Client: My target is an EndoU domain-containing protein from Pseudomonadota, possibly just one domain of it, and my binder is a nanobody.

Target: MVHEVGDIATSPSTKWYAQTGTGGVYTSKGDPAKWVAYEVRDGVRMRVVYQPATGKVITAFPDNAPIPPYKPIK

Starting nanobody: QVQLVESGGGLVQAGGSLRLSCAASGFTYEINSMWWYRQAPGKEREWVAAILVSDGRTWYADSVKGRFTISRDNAKNTVYLQMNSLKPEDTAVYYCNVLEPLPGGRLRSYWGQGTQVTVSA

A model of the two together, with the target as the first chain:
Amino acid sequence: MVHEVGDIATSPSTKWYAQTGTGGVYTSKGDPAKWVAYEVRDGVRMRVVYQPATGKVITAFPDNAPIPPYKPIK
Amino acid sequence: QVQLVESGGGLVQAGGSLRLSCAASGFTYEINSMWWYRQAPGKEREWVAAILVSDGRTWYADSVKGRFTISRDNAKNTVYLQMNSLKPEDTAVYYCNVLEPLPGGRLRSYWGQGTQVTVSA
């Protein structure tokens, strides 16, 4: 059975942060950058890792650890 | 067609054990993670456990840590929840959940029908 409950993490208002690089699509070394967001759903905070070069979420998992001081993406 | 089928629920006395299974089929993409949630009557759905398919890392809600174990088998699209030292507070419908990556940084949830777990005092 397929049951959609809506999207878990991301919307136009999602705040993204640079996990790698300085906020661009690629790092200064030319590697695809990773962006991270933290979203809460059903009582669990999820760390969502997004790769803008491919337009896809790479992974999402629970993460209650202190959030590193990542640089915000504009 | 995409299916998630939970099984293994039932009635058990406090202190007992149950093993839930979730079989995923019909997915056209590689499943990245598998999750367990539960919902008791009159309560909001709550997260229980998660496993990351790529490396096997696991996470647990504080209320079940040390008592429940999430795992998956070599079939790769089947996940288990071993529930030990069950308490009446664990009584709920248990749901399996997987996530589909969509364009634009979005995730779509797929849910199973749920399996009832009832723990008597």

Numbering is sequential along each chain. What is the site like?

Consultant: It is mostly strands, with adjoining loops. The nanobody's Trp35, Trp47 and Trp59 gather around target Pro62, its Arg45 forms a salt bridge with target Asp42, and CDR3 lies near target Ile8, Thr10 and Val57. Every structure and binding outcome here comes from computation, not experiment.

Client: What does G105D do in CDR3?

Consultant: Predicted binding is far weaker, with no reliable pose. The backbone of Gly105 hydrogen-bonds to target Thr10. Glycine allows turns that other residues resist, so aspartate may distort this one.

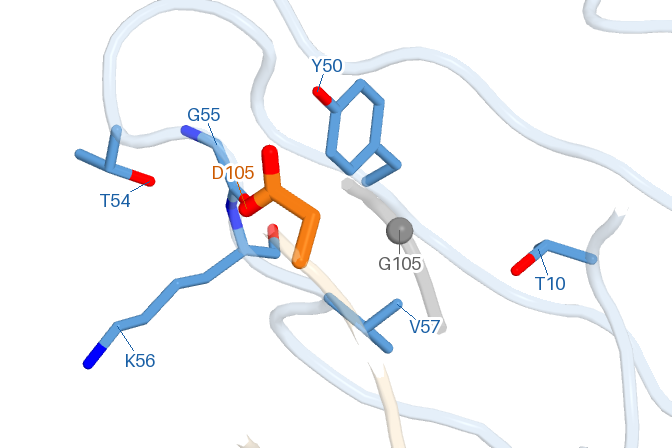
G105D overlaid on the earlier pose near target Thr10 and Gly55, with the old side chain gray, the new one orange and target residues blue. The close-ups each come from a single predicted structure, whose polar contacts are dashed; the text goes by what most predictions agree on, which may be fewer bonds.

Client: And A50P in CDR2?

Consultant: It is predicted to diminish binding sharply. Ala50 rests against target Pro62, while the mutant finds no convincing placement. Proline lacks a backbone NH and may disturb the strand supporting that contact.

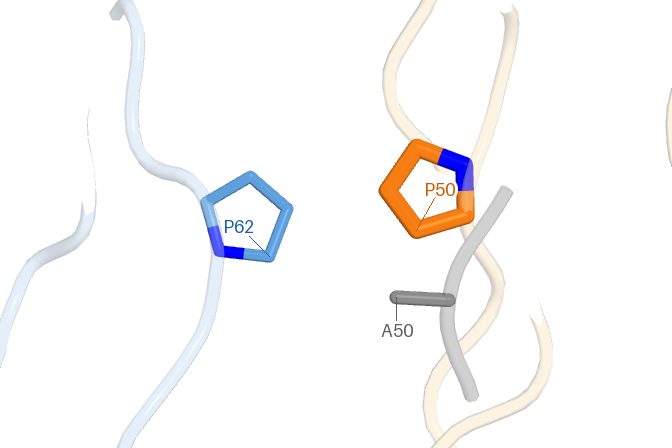
A50P beside target Pro62.

Client: How about L99P in CDR3?

Consultant: Predicted affinity decreases greatly, and the pose becomes uncertain. Leu99 only grazes target Met46 and Ala60. Proline probably constrains the loop's base while offering less nonpolar reach.

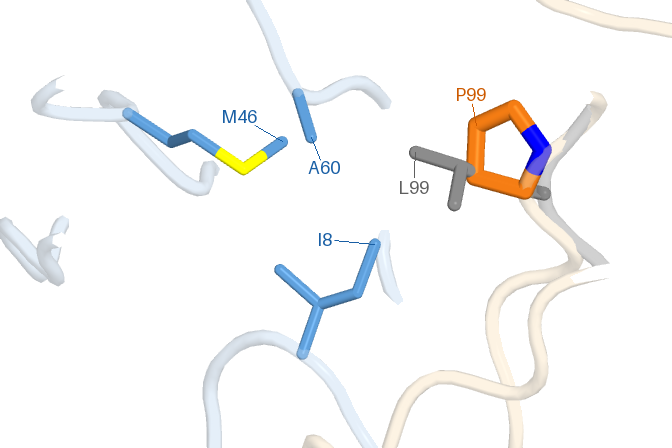
L99P overlaid on the earlier pose near target Met46 and Ala60.

Client: What about R106M, also in CDR3?

Consultant: This design is expected to be a stronger binder and becomes the current lead. Arg106 lies against target Asp7, whereas methionine lightly brushes target Ile8, Thr10 and Val57, perhaps suiting those uncharged neighbors better.

The change may also act indirectly. Binder Asn32 trades its hydrogen bond to target Thr59 for one to the backbone of Ala60, and binder Leu4 gains a backbone bond with target Met1, though binder Trp35 loses target Phe61.

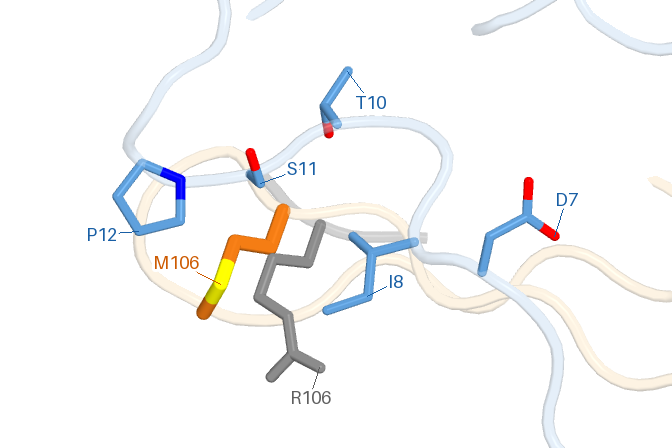
R106M near target Asp7, Ile8 and Thr10.

Client: With Met106 in place, what does Y110W do?

Consultant: Predicted binding is essentially unchanged, so the lead keeps tyrosine. Tyr110 in CDR3 contacts target Val2, while tryptophan just skims target His3. The binder's Val2 and Leu4 also lose contacts with the target's N-terminus, suggesting those particular contacts matter little.

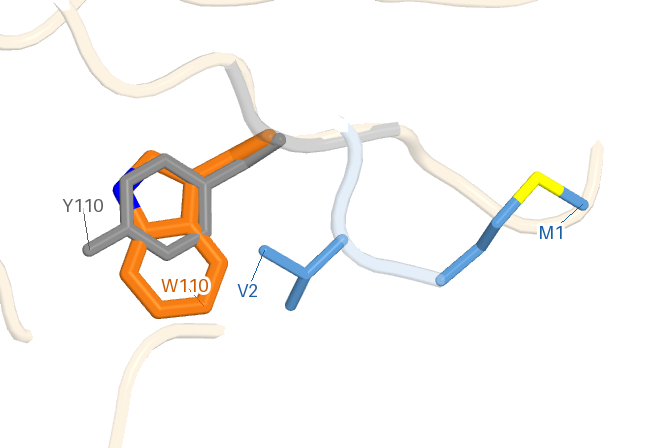
Y110W near target Met1 and Val2, with the old binder overlaid on the new pose.

Client: And R57I in CDR2?

Consultant: Predicted affinity decreases steeply, with no dependable pose. Arg57 makes only slight contact with target Phe61, which does not explain so large an effect.

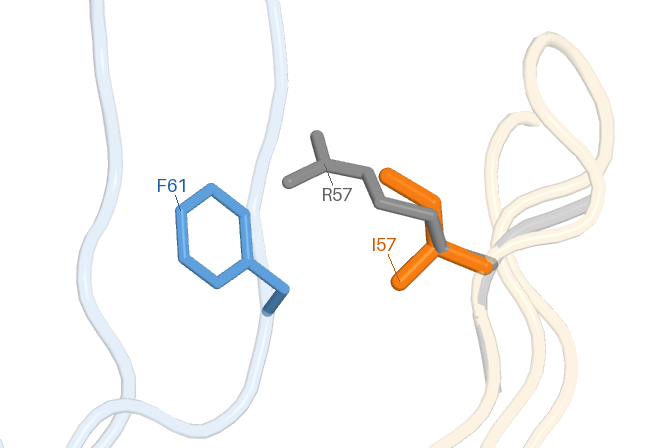
R57I overlaid on the earlier pose beside target Phe61.

Client: What happens with S109G in CDR3?

Consultant: It is expected to be a much weaker binder, without a trustworthy pose. In the current lead, Ser109 sits loosely against target Val5, Gly6, Asp7 and Arg41. Glycine may leave this segment too flexible to align with the target strand.

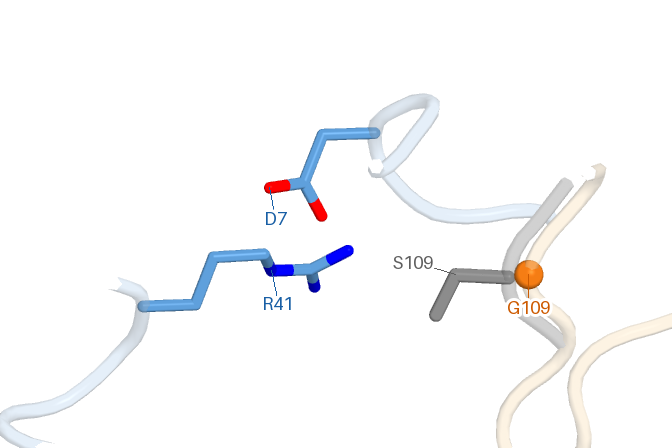
S109G overlaid on the earlier pose near target Asp7 and Arg41.

Client: How does L52W fare in CDR2?

Consultant: The mutation is predicted to diminish binding severely, and no clear docking emerges. Leu52 lies at the edge of contact with target Thr59 and Ala60, where an indole ring may be too bulky.

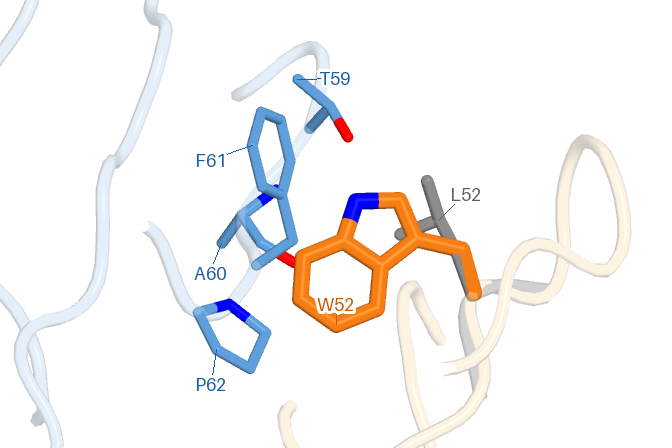
L52W overlaid on the earlier pose near target Thr59 and Ala60.

Client: And L107S in CDR3?

Consultant: Predicted binding is much weaker, and the placement is unresolved. Leu107 nestles against target Ala9 and Val48 and shares a backbone hydrogen bond with that alanine. Small, polar serine probably cannot fill this hydrophobic spot.

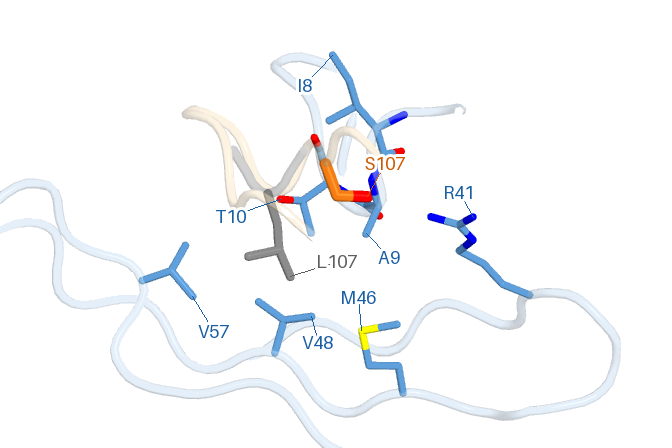
L107S overlaid on the earlier pose near target Ala9, Val48 and Val57.

Client: What about L102R in the same loop?

Consultant: Predicted affinity holds about steady, and the lead stands. Leu102 scarcely reaches target Gly55, and arginine makes no lasting contact, although binder Asn32 regains its bond to target Thr59. Position 102 probably faces solvent, where a charge is tolerated.

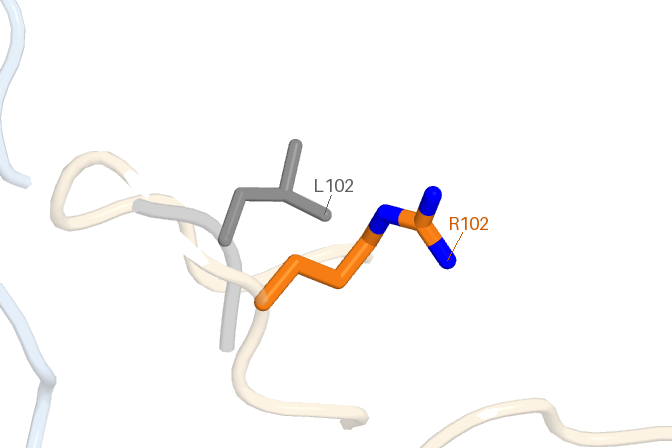
L102R, with no target residue close enough to be drawn.

Client: What does N32D do in CDR1?

Consultant: Predicted binding is weaker. Like asparagine, aspartate hydrogen-bonds to the backbone of target Ala60, but its packing shifts from that alanine to target Thr59, with an added hydrogen bond.

Binder Trp35 swaps target Val44 for Phe61, binder Leu107 gains a backbone bond with target Ile8, and binder Arg108 forms a salt bridge with target Asp7. These gains do not explain the decline; partly burying a negative charge may cost more than they return.

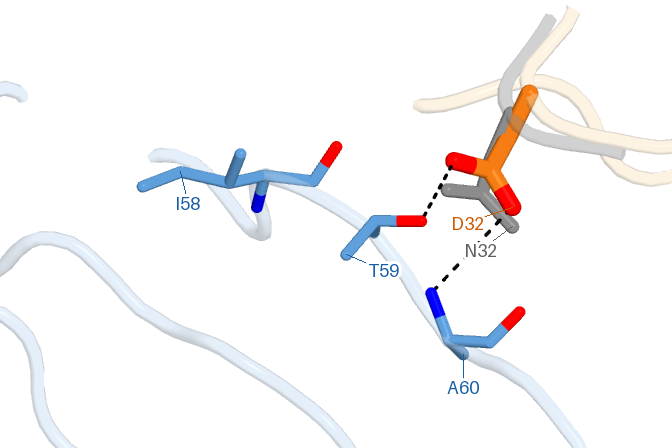
N32D near target Thr59 and Ala60.

Client: And P103T in CDR3?

Consultant: It is predicted to leave binding about the same, so proline stays. Both residues only brush target Gly55, and proline's rigidity seems dispensable here.

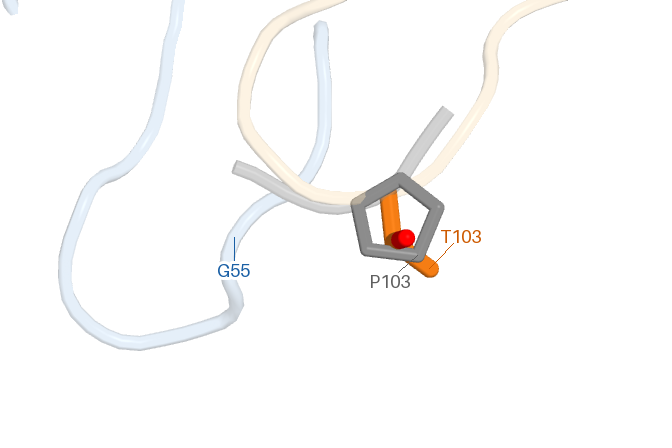
P103T beside target Gly55.

Client: How about nearby P101H?

Consultant: Predicted affinity decreases drastically, leaving no credible pose. Pro101 touches target Val57 lightly. Its ring may hold CDR3 in shape, or histidine may simply fit poorly there.

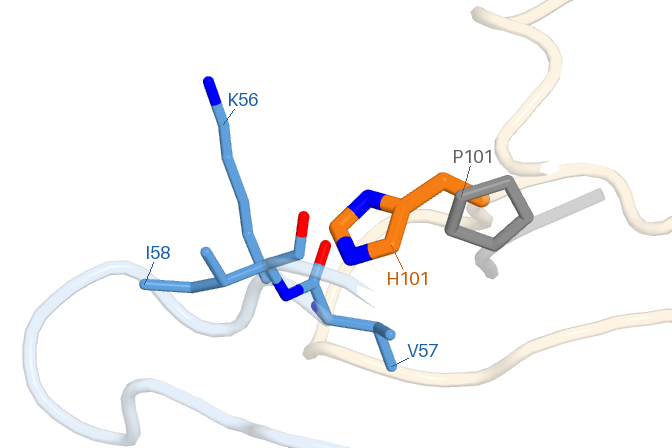
P101H overlaid on the earlier pose near target Lys56 and Val57.

Client: What happens with S109T?

Consultant: Predicted binding is comparable, and the lead retains serine. Where serine's contacts are loose, threonine presses against target Gly6 and shares a backbone bond with it. Binder Leu107 also bonds to the backbone of target Ile8, and binder Arg108 pairs with target Asp7, without net benefit. Considering glycine too, a small side chain that limits flexibility seems sufficient.

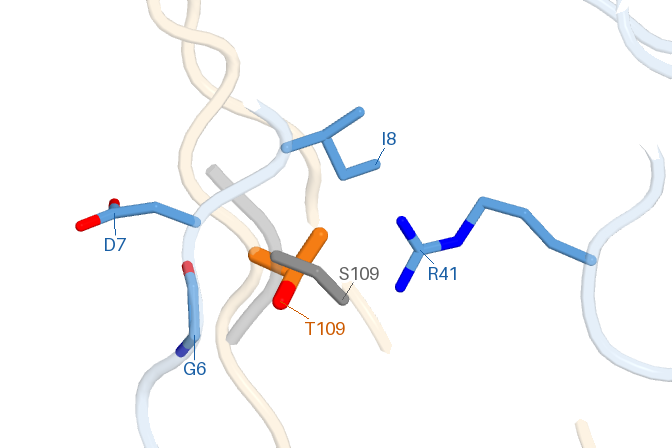
S109T near target Gly6, Asp7 and Arg41.

Client: And L107Q?

Consultant: This design is expected to be a far weaker binder, with no settled pose. Glutamine is closer to leucine in size than serine is, but its polar amide likely makes a poor partner for target Ala9 and Val48.

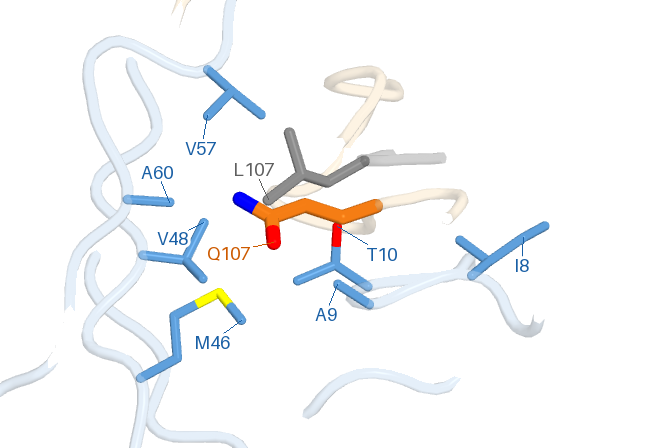
L107Q overlaid on the earlier pose near target Ala9, Val48 and Val57.

Client: What about L107M?

Consultant: It is predicted to diminish binding, though less than the polar replacements. Methionine contacts target Val57 but loses leucine's packing against target Ala9 and Val48, along with the backbone bond. Binder Tyr37 and Asn97 gain hydrogen bonds to target Arg41, and binder Leu99 meets target Ile8, without making up the difference. Leucine's branched shape appears to matter alongside its hydrophobicity.

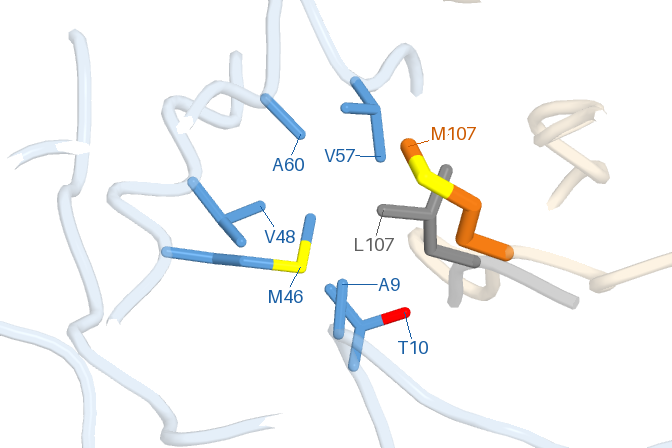
L107M near target Ala9, Val48 and Val57.

Client: And L99W?

Consultant: The mutation is predicted to boost binding and joins the current lead. In the preceding lead, Leu99 packs against target Met46 alone; tryptophan also reaches target Ala9 and Arg41. Its broad ring plausibly fills space that neither leucine nor proline covers.

Binder Val2 and Leu4 now meet target His3, replacing their contacts with target Val2 and Met1, while binder Trp47 loses target Pro62.

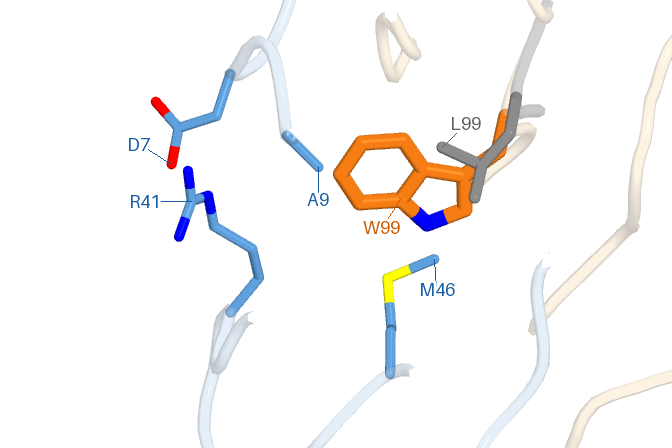
L99W near target Ala9, Arg41 and Met46.

Client: Which design is best overall?

Consultant: The one combining R106M and L99W. Its predicted binding is far stronger than the starting nanobody's, although confidence in the modelled interface is only moderate.

Its sequence: QVQLVESGGGLVQAGGSLRLSCAASGFTYEINSMWWYRQAPGKEREWVAAILVSDGRTWYADSVKGRFTISRDNAKNTVYLQMNSLKPEDTAVYYCNVWEPLPGGMLRSYWGQGTQVTVSA

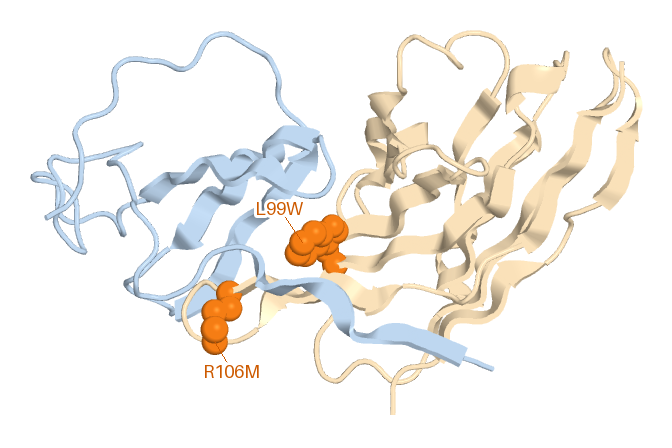
The final complex, with the target pale blue, the binder pale orange and side chains that differ from the start as orange spheres.

Client: So what does this target want from a binder?

Consultant: The predictions favor a CDR3 that runs along the target's strands and covers their nonpolar surface. That means branched Leu107 against target Ala9, Val48 and Val57, large aromatic Trp99 over target Ala9, Arg41 and Met46, and uncharged Met106 beside target Ile8. Gly105, Pro101 and serine or threonine at 109 appear to support the loop's shape.

Beyond CDR3, they favor neutral Asn32 at target Ala60, small Ala50 at target Pro62, and keeping Leu52 and Arg57. Binder Trp35, Trp47 and Trp59 cover the patch formed by target Val44, Met46, Phe61 and Pro62, and binder Arg45 pairs with target Asp42, though no mutation tests those four residues.

Binder positions 102, 103 and 110 tolerate the substitutions tried. The predictions argue against proline at 50 or 99, aspartate at 32 or 105, extra bulk at 52, glycine at 109 and polar side chains at 107. Extra hydrogen bonds or salt bridges alone do not guarantee stronger predicted binding.